Substitutions in a minibinder against a bacterial DUF4258 domain-containing protein

The target is a bacterial DUF4258 domain-containing protein.

Target sequence: MAKKKEYFLTEHAKEEAIRRGIPLKLIDEVIQSPEQIVSTYSNRKIYQSRIEFDDKLYLVRIIVEETSPLTVITVYRTSNIKKYWSDEA

Starting binder sequence: MKKEEYEEILIDLYSFVVELADKKKKQPANLRSISDLVERLIDDDDNAEKIFEEALKEVKIVLKELLQ

Predicted starting complex, target first:
């Protein structure tokens, strides 16, 4: 049984989601069940999942500060999946 | 400096100014410009240093506005 994470979006994150055409439902899905969580230089994390848009595969990356509740700082997508997909080999 | 280092540093700076803006309950217009430059650096660039320098100018503008 998966635990539900509590989070809120900054106003900027909401604006970016709309501008980039990333539905809030999709952001929720990535936050609740990310394929990967990647560390940055700072204490922030990137929650990311591979998602298909218009028959093309993208990596949706969500920058999260691990506060309680979580703070969604911003969201974007990139077709450059191989560059950012965390691969331990 | 490698391209990936420019990207990670810029993403961290961008995240910092977004959080600062949110705490100050402000929405500087230049946040969108920074977001666009981050996307350029991520997706399509042989000019990482140049894009990073452009983004730093926008970060400075945002910081001046937020710290007034």
């Amino acid at each position: 049984m998966a635990k539900k994470k509590e989070y809120f979006l900054t106003e900027h994150a909401k604006e970016e989601a709309i501008r980039r055409g990333i539905p809030l439902k999709l952001i929720d899905e990535v936050i609740q069940s990310p394929e990967q969580i990647v560390s940055t230089y700072s204490n922030r994390k990137i929650y990311q999942s591979r998602i298909e848009f218009d028959d093309k595969l993208y990596l949706v990356r969500i920058i999260v500060e691990e506060t309680s509740p979580l703070t969604v700082i911003t969201v974007y997508r990139t077709s450059n999946i191989k560059k950012y997909w965390s691969d331990e080999a | 400096m490698k391209k990936e280092e420019y990207e990670e540093i810029l993403i961290d700076l961008y995240s910092f100014v977004v959080e600062l803006a949110d705490k100050k309950k402000k929405q500087p217009a230049n946040l969108r410009s920074i977001s666009d430059l981050v996307e350029r650096l991520i997706d399509d660039d042989d000019n990482a240093e140049k894009i990073f320098e452009e983004a730093l100018k926008e970060v400075k503008i945002v910081l001046k506005e937020l710290l007034q």

All structures and binding outcomes described here are computational predictions, not experimental measurements.

1. I11R ranks far lower than the starting binder, which serves as the reference until a candidate scores above it. Ile11, in the binder's first helix, rests against target Ile63, whereas the arginine variant cannot be placed on the target with confidence. A long, charged side chain is probably hard to accommodate at this nonpolar contact.

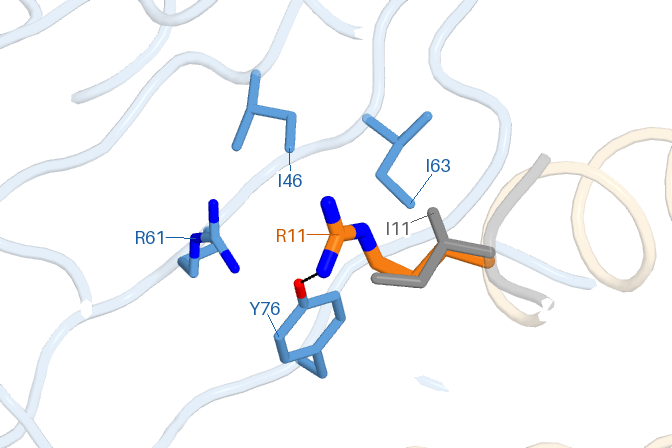
I11R near target Ile46, Arg61, Ile63 and Tyr76, with the old side chain in gray, the new one in orange and target residues in blue. Each close-up shows one of several predicted models, with close polar atoms joined by dashes; only those that persist from model to model count as bonds in the text.

2. E5M leaves computed binding about level and is not retained. Glu5, early in the binder's first helix, only grazes target Tyr41, and methionine forms no lasting contact. The position appears too peripheral for a nonpolar side chain to help.

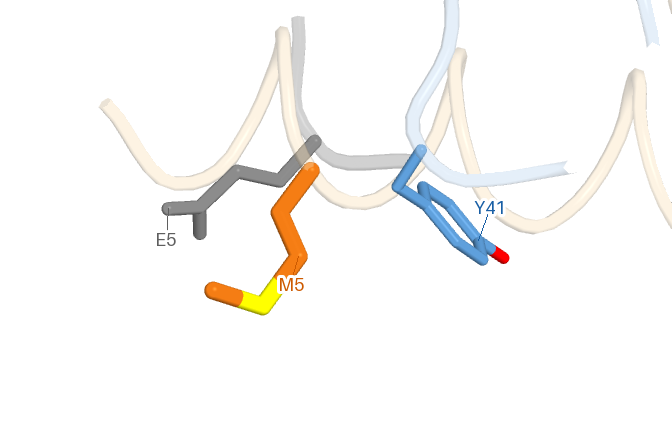
E5M beside target Tyr41.

3. E5D also ranks alongside the reference, which stays in place. The shorter acid makes no consistent target contact. Elsewhere, target Arg19 loses both its hydrogen bond from binder Ser35 and its like-charge proximity to binder Arg32, changes that may offset each other.

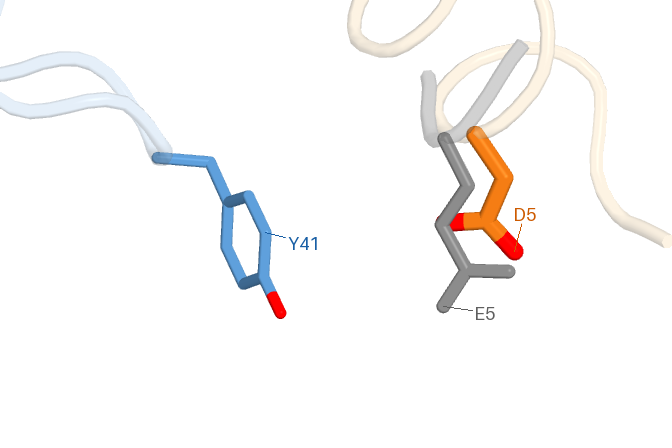
E5D beside target Tyr41.

4. E7D scores above the reference and replaces it. Like the glutamate before it, Asp7 in the binder's first helix forms a salt bridge with target Lys83 and both packs against and hydrogen-bonds to target Tyr84. The differences lie elsewhere: binder Asp12 gains hydrogen bonds to target Thr40 and the Ser42 backbone, binder Asp36 pairs with target Arg20, and binder Lys3 no longer lies near the like charge of target Lys83. The shorter acid may seat the binder more favorably, outweighing the contacts lost by its Ser15 and Ser35.

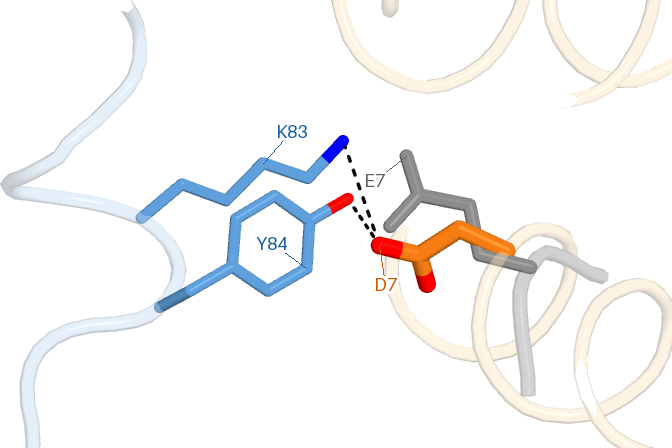
E7D with target Lys83 and Tyr84.

5. With F16Y/L31T/L41M/I42P, computed binding goes down, and the set is dropped. In the binder's second helix, Pro42 keeps contact with target Tyr84 but loses the packing on Tyr76 and the backbone hydrogen bond to Lys83. Binder Met41 gives up a marginal contact, while Tyr16 and Thr31 behave much like their predecessors. Proline can distort a helix, making it a plausible cause, though its effect is not isolated.

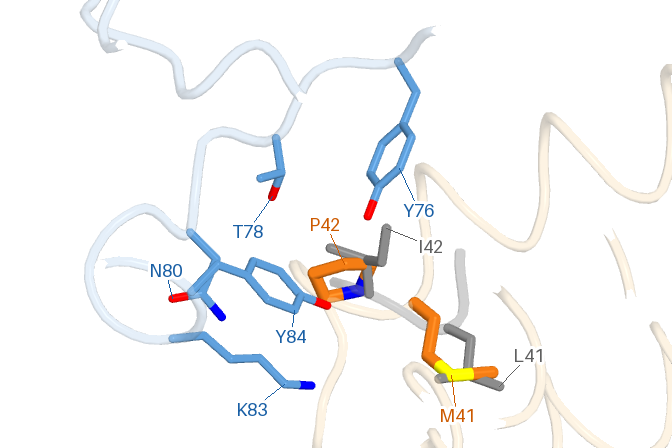
I42P and L41M with target Tyr76, Thr78, Asn80, Lys83 and Tyr84.

6. I9G ranks lower and is not kept. Glycine removes the first-helix side chain that lies against target Tyr41, and binder Asp12 loses its hydrogen bonds to target Thr40 and the Ser42 backbone. Both the missing nonpolar surface and a more flexible helix could contribute.

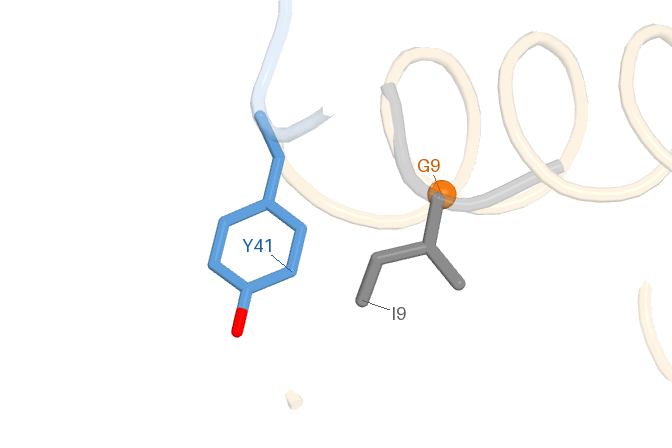
I9G next to target Tyr41.

7. D12F/D22N/R32Q/E39S scores below the reference and is set aside. Binder Phe12 packs against target Tyr41 but cannot reproduce the aspartate's hydrogen bonds to the Thr40–Ser42 segment. Binder Ser39 reduces a salt bridge with target Arg20 to a hydrogen bond, while binder Asn22 and Gln32 still touch target Thr10 and Arg19, respectively. The lost polar interactions are a likely explanation, but the substitutions cannot be judged separately.

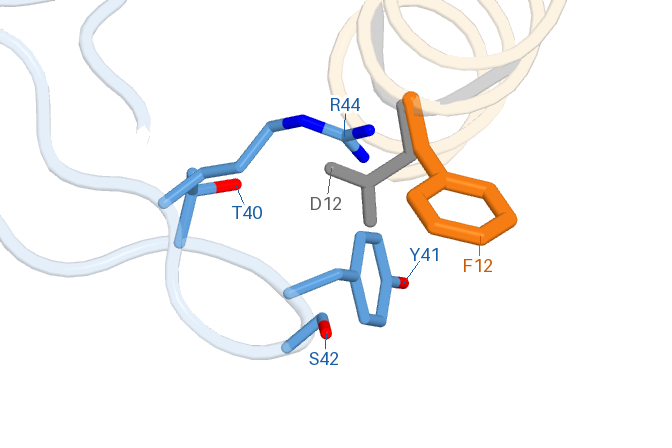
D12F with target Thr40, Tyr41, Ser42 and Arg44.

8. Computed binding goes down with Y14L/E19D/D36K/E39L, so the reference stands. Binder Tyr14 packs against and hydrogen-bonds to target His12 and Thr74, which leucine scarcely reaches. Binder Asp19 loses the salt bridge to target Arg44 yet remains near the like charge of Glu65. On the binder's second helix, Lys36 and Leu39 give up the salt bridges to target Arg19 and Arg20. Any of these losses could account for the decline.

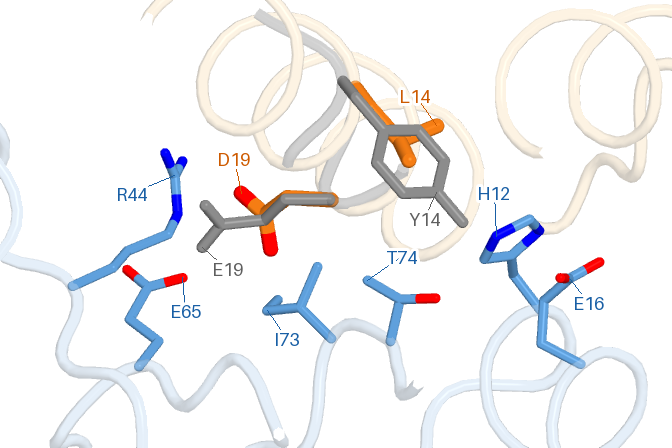
E19D and Y14L with target His12, Arg44, Glu65, Ile73 and Thr74.

9. D22R ranks lower than the reference and is discarded. Late in the binder's first helix, arginine touches target Thr10 just as aspartate does, so the local contact does not explain the result. The effect may be indirect, since binder Glu19 loses its salt bridge with target Arg44 and binder Leu31 leaves target His12.

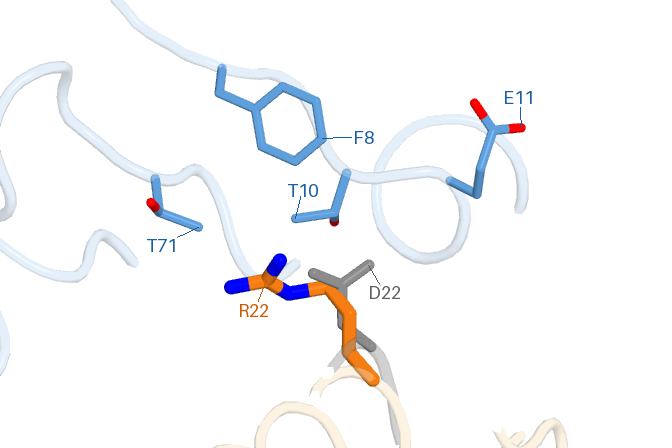
D22R near target Phe8, Thr10, Glu11 and Thr71.

10. E5Q/D7Q/V18A/S35E scores far below the reference and is not retained. No reliable arrangement of the complex emerges, so only the original contacts offer clues. Binder Asp7 pairs with target Lys83, binder Val18 sits against target His12 and Ile73, and binder Ser35 hydrogen-bonds to target Glu16 and Arg20. The set plausibly removes a charge pair, thins the packing and pushes an acid toward target Glu16.

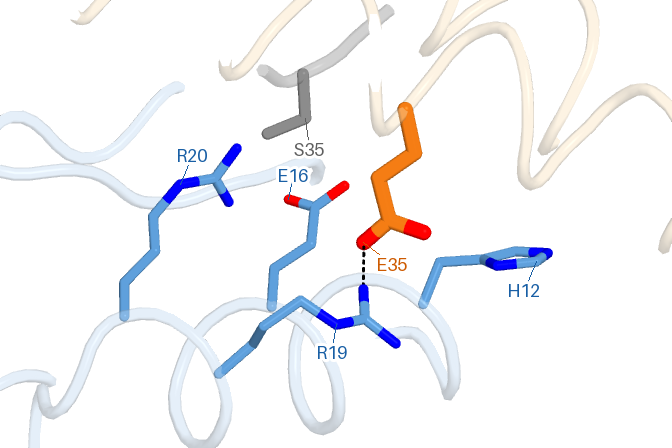
S35E with target His12, Glu16, Arg19 and Arg20.

11. For D7E/S15T/E19L/Q27K, computed binding goes down sharply, and the reference is kept. Binder Leu19 cannot form the salt bridge to target Arg44, although binder Thr15 adds packing on target Ile73 and Lys27, in a binder loop, pairs with target Glu15. Binder Glu7 keeps its partners, but Ile9 leaves target Tyr41 and Asp12 loses the hydrogen bonds gained in candidate 4. These contacts do not single out a cause for so large a drop.

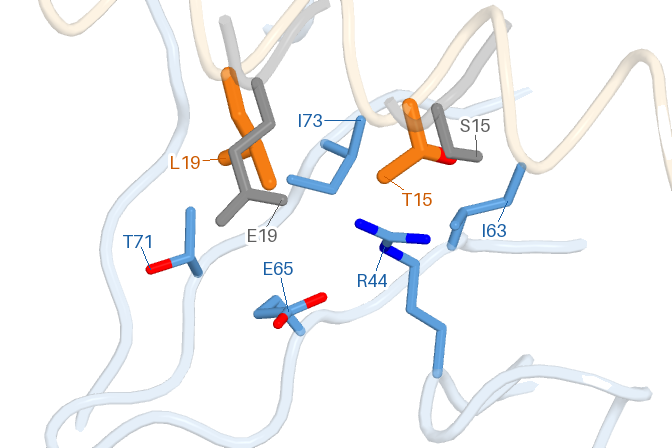
E19L and S15T with target Arg44, Ile63, Glu65 and Ile73.

12. D22E/Q27Y/R32K/D45S ranks lower and is not carried forward. Binder Glu22, Tyr27 and Lys32 preserve the packing on target Thr10, Glu11 and Arg19, respectively. The clearest loss is in the loop after the binder's second helix, where Ser45 offers target Lys83 a hydrogen bond in place of a salt bridge. That may matter, although it is not tested alone.

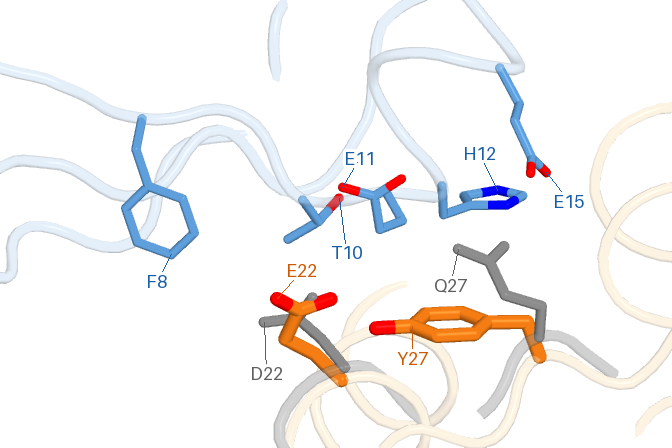
D22E and Q27Y with target Thr10, Glu11, His12 and Glu15.

13. With I42A, computed binding goes up, and this candidate becomes the reference. Binder Ala42 no longer reaches target Tyr76, but it keeps the packing on Tyr84 and its backbone hydrogen bonds to Asn80 and Lys83. Binder Val38 now meets target Tyr76, and binder Asp7 and Ser15 gain packing on target Lys83 and Ile73, respectively. A small, helix-favoring side chain may let the surrounding surfaces fit more closely.

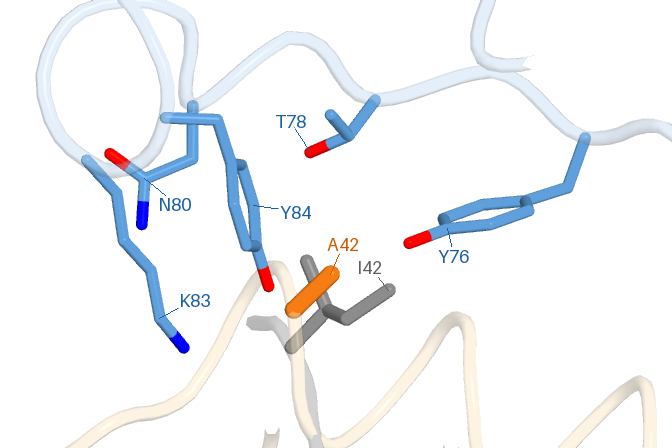
I42A with target Tyr76, Thr78, Asn80, Lys83 and Tyr84.

14. I11F scores below the new reference and is dropped. Binder Ile11 here lightly touches a site lined by target Thr40, Ile46, Arg61, Ile63 and Tyr76. Phenylalanine packs against target Ile46, Tyr76 and Tyr84, but neighboring binder Asp12 loses its hydrogen bonds to target Thr40 and the Ser42 backbone. The ring seems to gain its contacts at the expense of the adjacent polar ones.

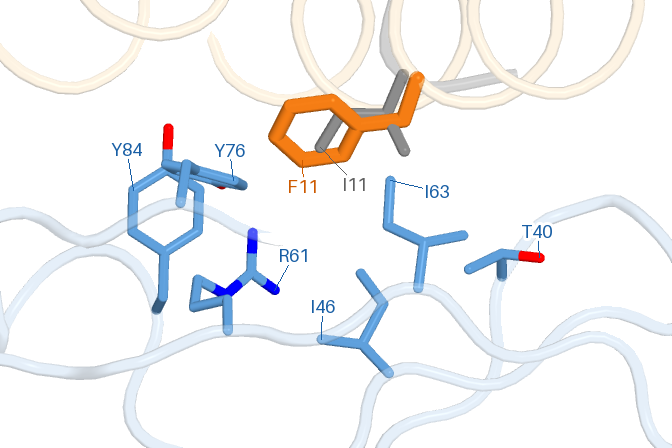
I11F among target Thr40, Ile46, Arg61, Ile63, Tyr76 and Tyr84.

15. D22E/L41M/D46K/E65I ranks higher, and all four substitutions pass into the reference. Binder Glu22 stays against target Thr10 and adds a hydrogen bond to the Glu11 backbone, perhaps through its longer reach. Binder Met41 keeps a backbone hydrogen bond to target Lys83, while binder Lys46 (loop) and Ile65 (third helix) have no persistent target contact. Binder Ala42 gains packing on target Thr78 and loses its bond to Lys83, and binder Asp45 gains a hydrogen bond to target Asn80. No single substitution can be credited, and D22E and L41M each also occur in lower-ranking sets.

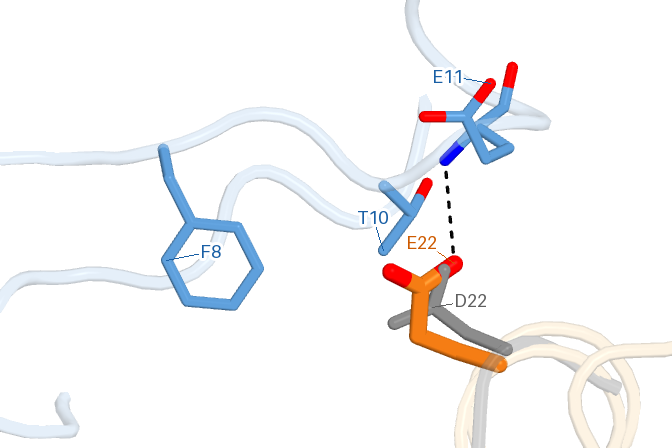
D22E with target Phe8, Thr10 and Glu11.

16. E8D/I11Q/L31I/E39R scores far below the reference, which is unchanged. Binder Arg39 turns a salt bridge with target Arg20 into a meeting of positive charges, and binder Gln11 brings a polar side chain against target Ile63. Binder Asp8 and Ile31 maintain their contacts with target Tyr41 and His12. Charge repulsion and polarity at a nonpolar site are both credible causes.

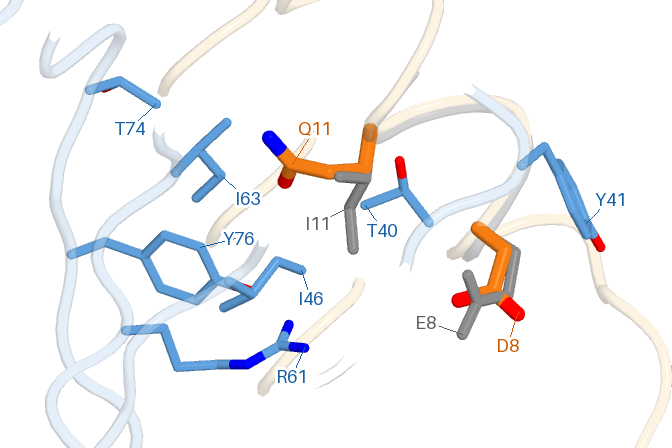
I11Q and E8D with target Tyr41, Ile46, Arg61, Ile63 and Tyr76.

17. Computed binding is essentially unchanged by D7E/E8A/E19L/M41W, and the set is not adopted. Binder Glu7 and Leu19 lack the salt bridges to target Lys83 and Arg44, and binder Asp12 loses part of its hydrogen bonding. Binder Ala8 still touches target Tyr41, and binder Trp41 retains the backbone bond to target Lys83. New packing of binder Ile11 on target Ile63 may compensate, but the contacts do not fully explain the tolerance.

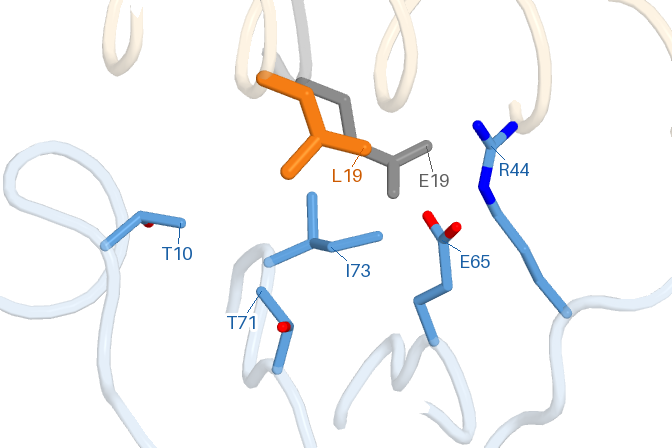
E19L, from the combined set, with target Arg44, Glu65 and Ile73.

18. A42Y ranks far lower, so alanine stays. Binder Tyr42 adds hydrogen bonds to target Arg61 and Tyr76 and packs against Tyr76, Thr78 and Tyr84. However, binder Val38 loses contact with target Tyr76, and binder Asp45 loses its hydrogen bond to target Asn80. Together with I42A, this suggests that bulk here disturbs the surrounding fit, even when the side chain finds partners of its own.

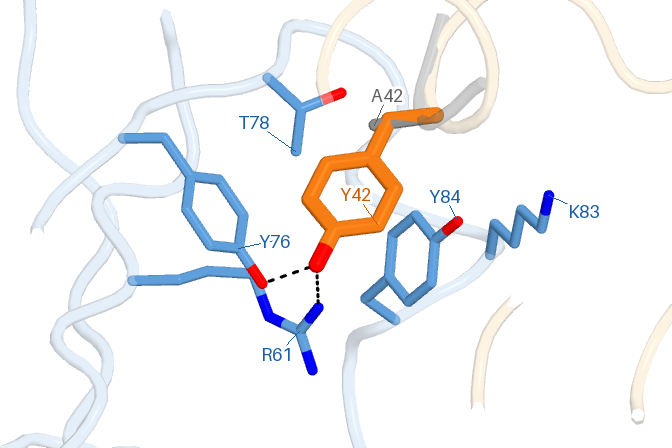
A42Y with target Arg61, Tyr76, Thr78, Lys83 and Tyr84.

19. E19L alone scores on a par with the reference and is not retained. Binder Leu19 keeps the packing on target Ile73 while shedding both the salt bridge to target Arg44 and the like-charge proximity to target Glu65. The attraction and repulsion may roughly cancel. With candidate 17, this points toward S15T or Q27K in the steep drop of candidate 11, although the references differ.

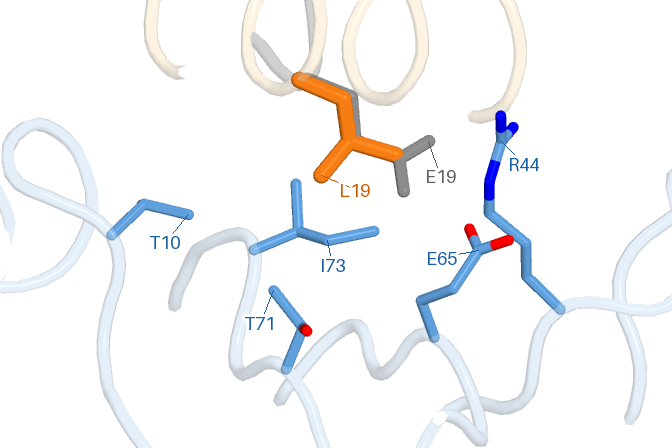
E19L with target Thr10, Arg44, Glu65, Thr71 and Ile73.

The best design overall is candidate 15, which carries E7D/D22E/L41M/I42A/D46K/E65I relative to the start. It ranks far higher than the starting binder, and its interface is predicted with confidence.

Final binder sequence: MKKEEYDEILIDLYSFVVELAEKKKKQPANLRSISDLVERMADDDKNAEKIFEEALKEVKIVLKILLQ

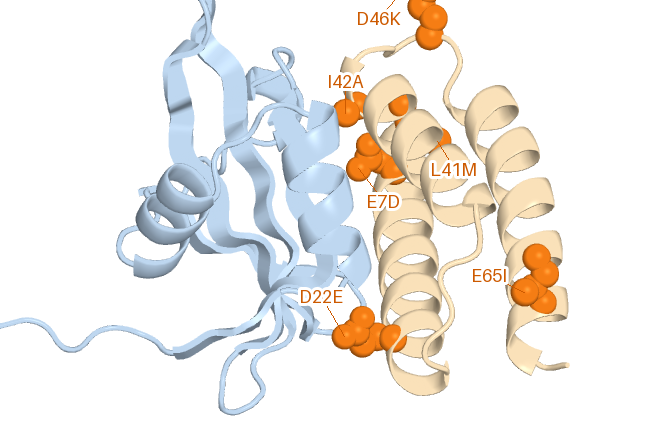
The final complex, with the target in pale blue, the binder in pale orange and side chains that differ from the start as orange spheres.

The predictions favor a binder that meets this target with two helices, combining acidic side chains with nonpolar ones of restrained size. On the first helix, single substitutions support aspartate over glutamate at position 7, facing target Lys83 and Tyr84, and isoleucine over glycine at position 9, against target Tyr41. Position 11 favors an aliphatic residue, with isoleucine ranking above phenylalanine and far above arginine. On the second helix, position 42 favors alanine over bulkier isoleucine or tyrosine, leaving binder Val38 to meet target Tyr76.

Other preferences rest on modelled contacts and combined substitutions, and are less certain. They include aspartate at binder position 12 for the target's Thr40–Ser42 segment, tyrosine at 14 for target His12 and Thr74, and valine at 18 for target His12 and Ile73. Glutamate at 22 reaches the target Glu11 backbone, a small polar residue at 35 fits beside target Glu16, and acids at 36, 39 and 45 complement target Arg19, Arg20 and Lys83. Binder position 5 tolerates methionine or aspartate, and position 19 tolerates leucine.

The predictions argue against arginine at binder positions 11 and 22, and probably against positive charge facing target Arg19 and Arg20. They also disfavor aromatic bulk at positions 11 and 42, where added local contacts come with lower computed binding.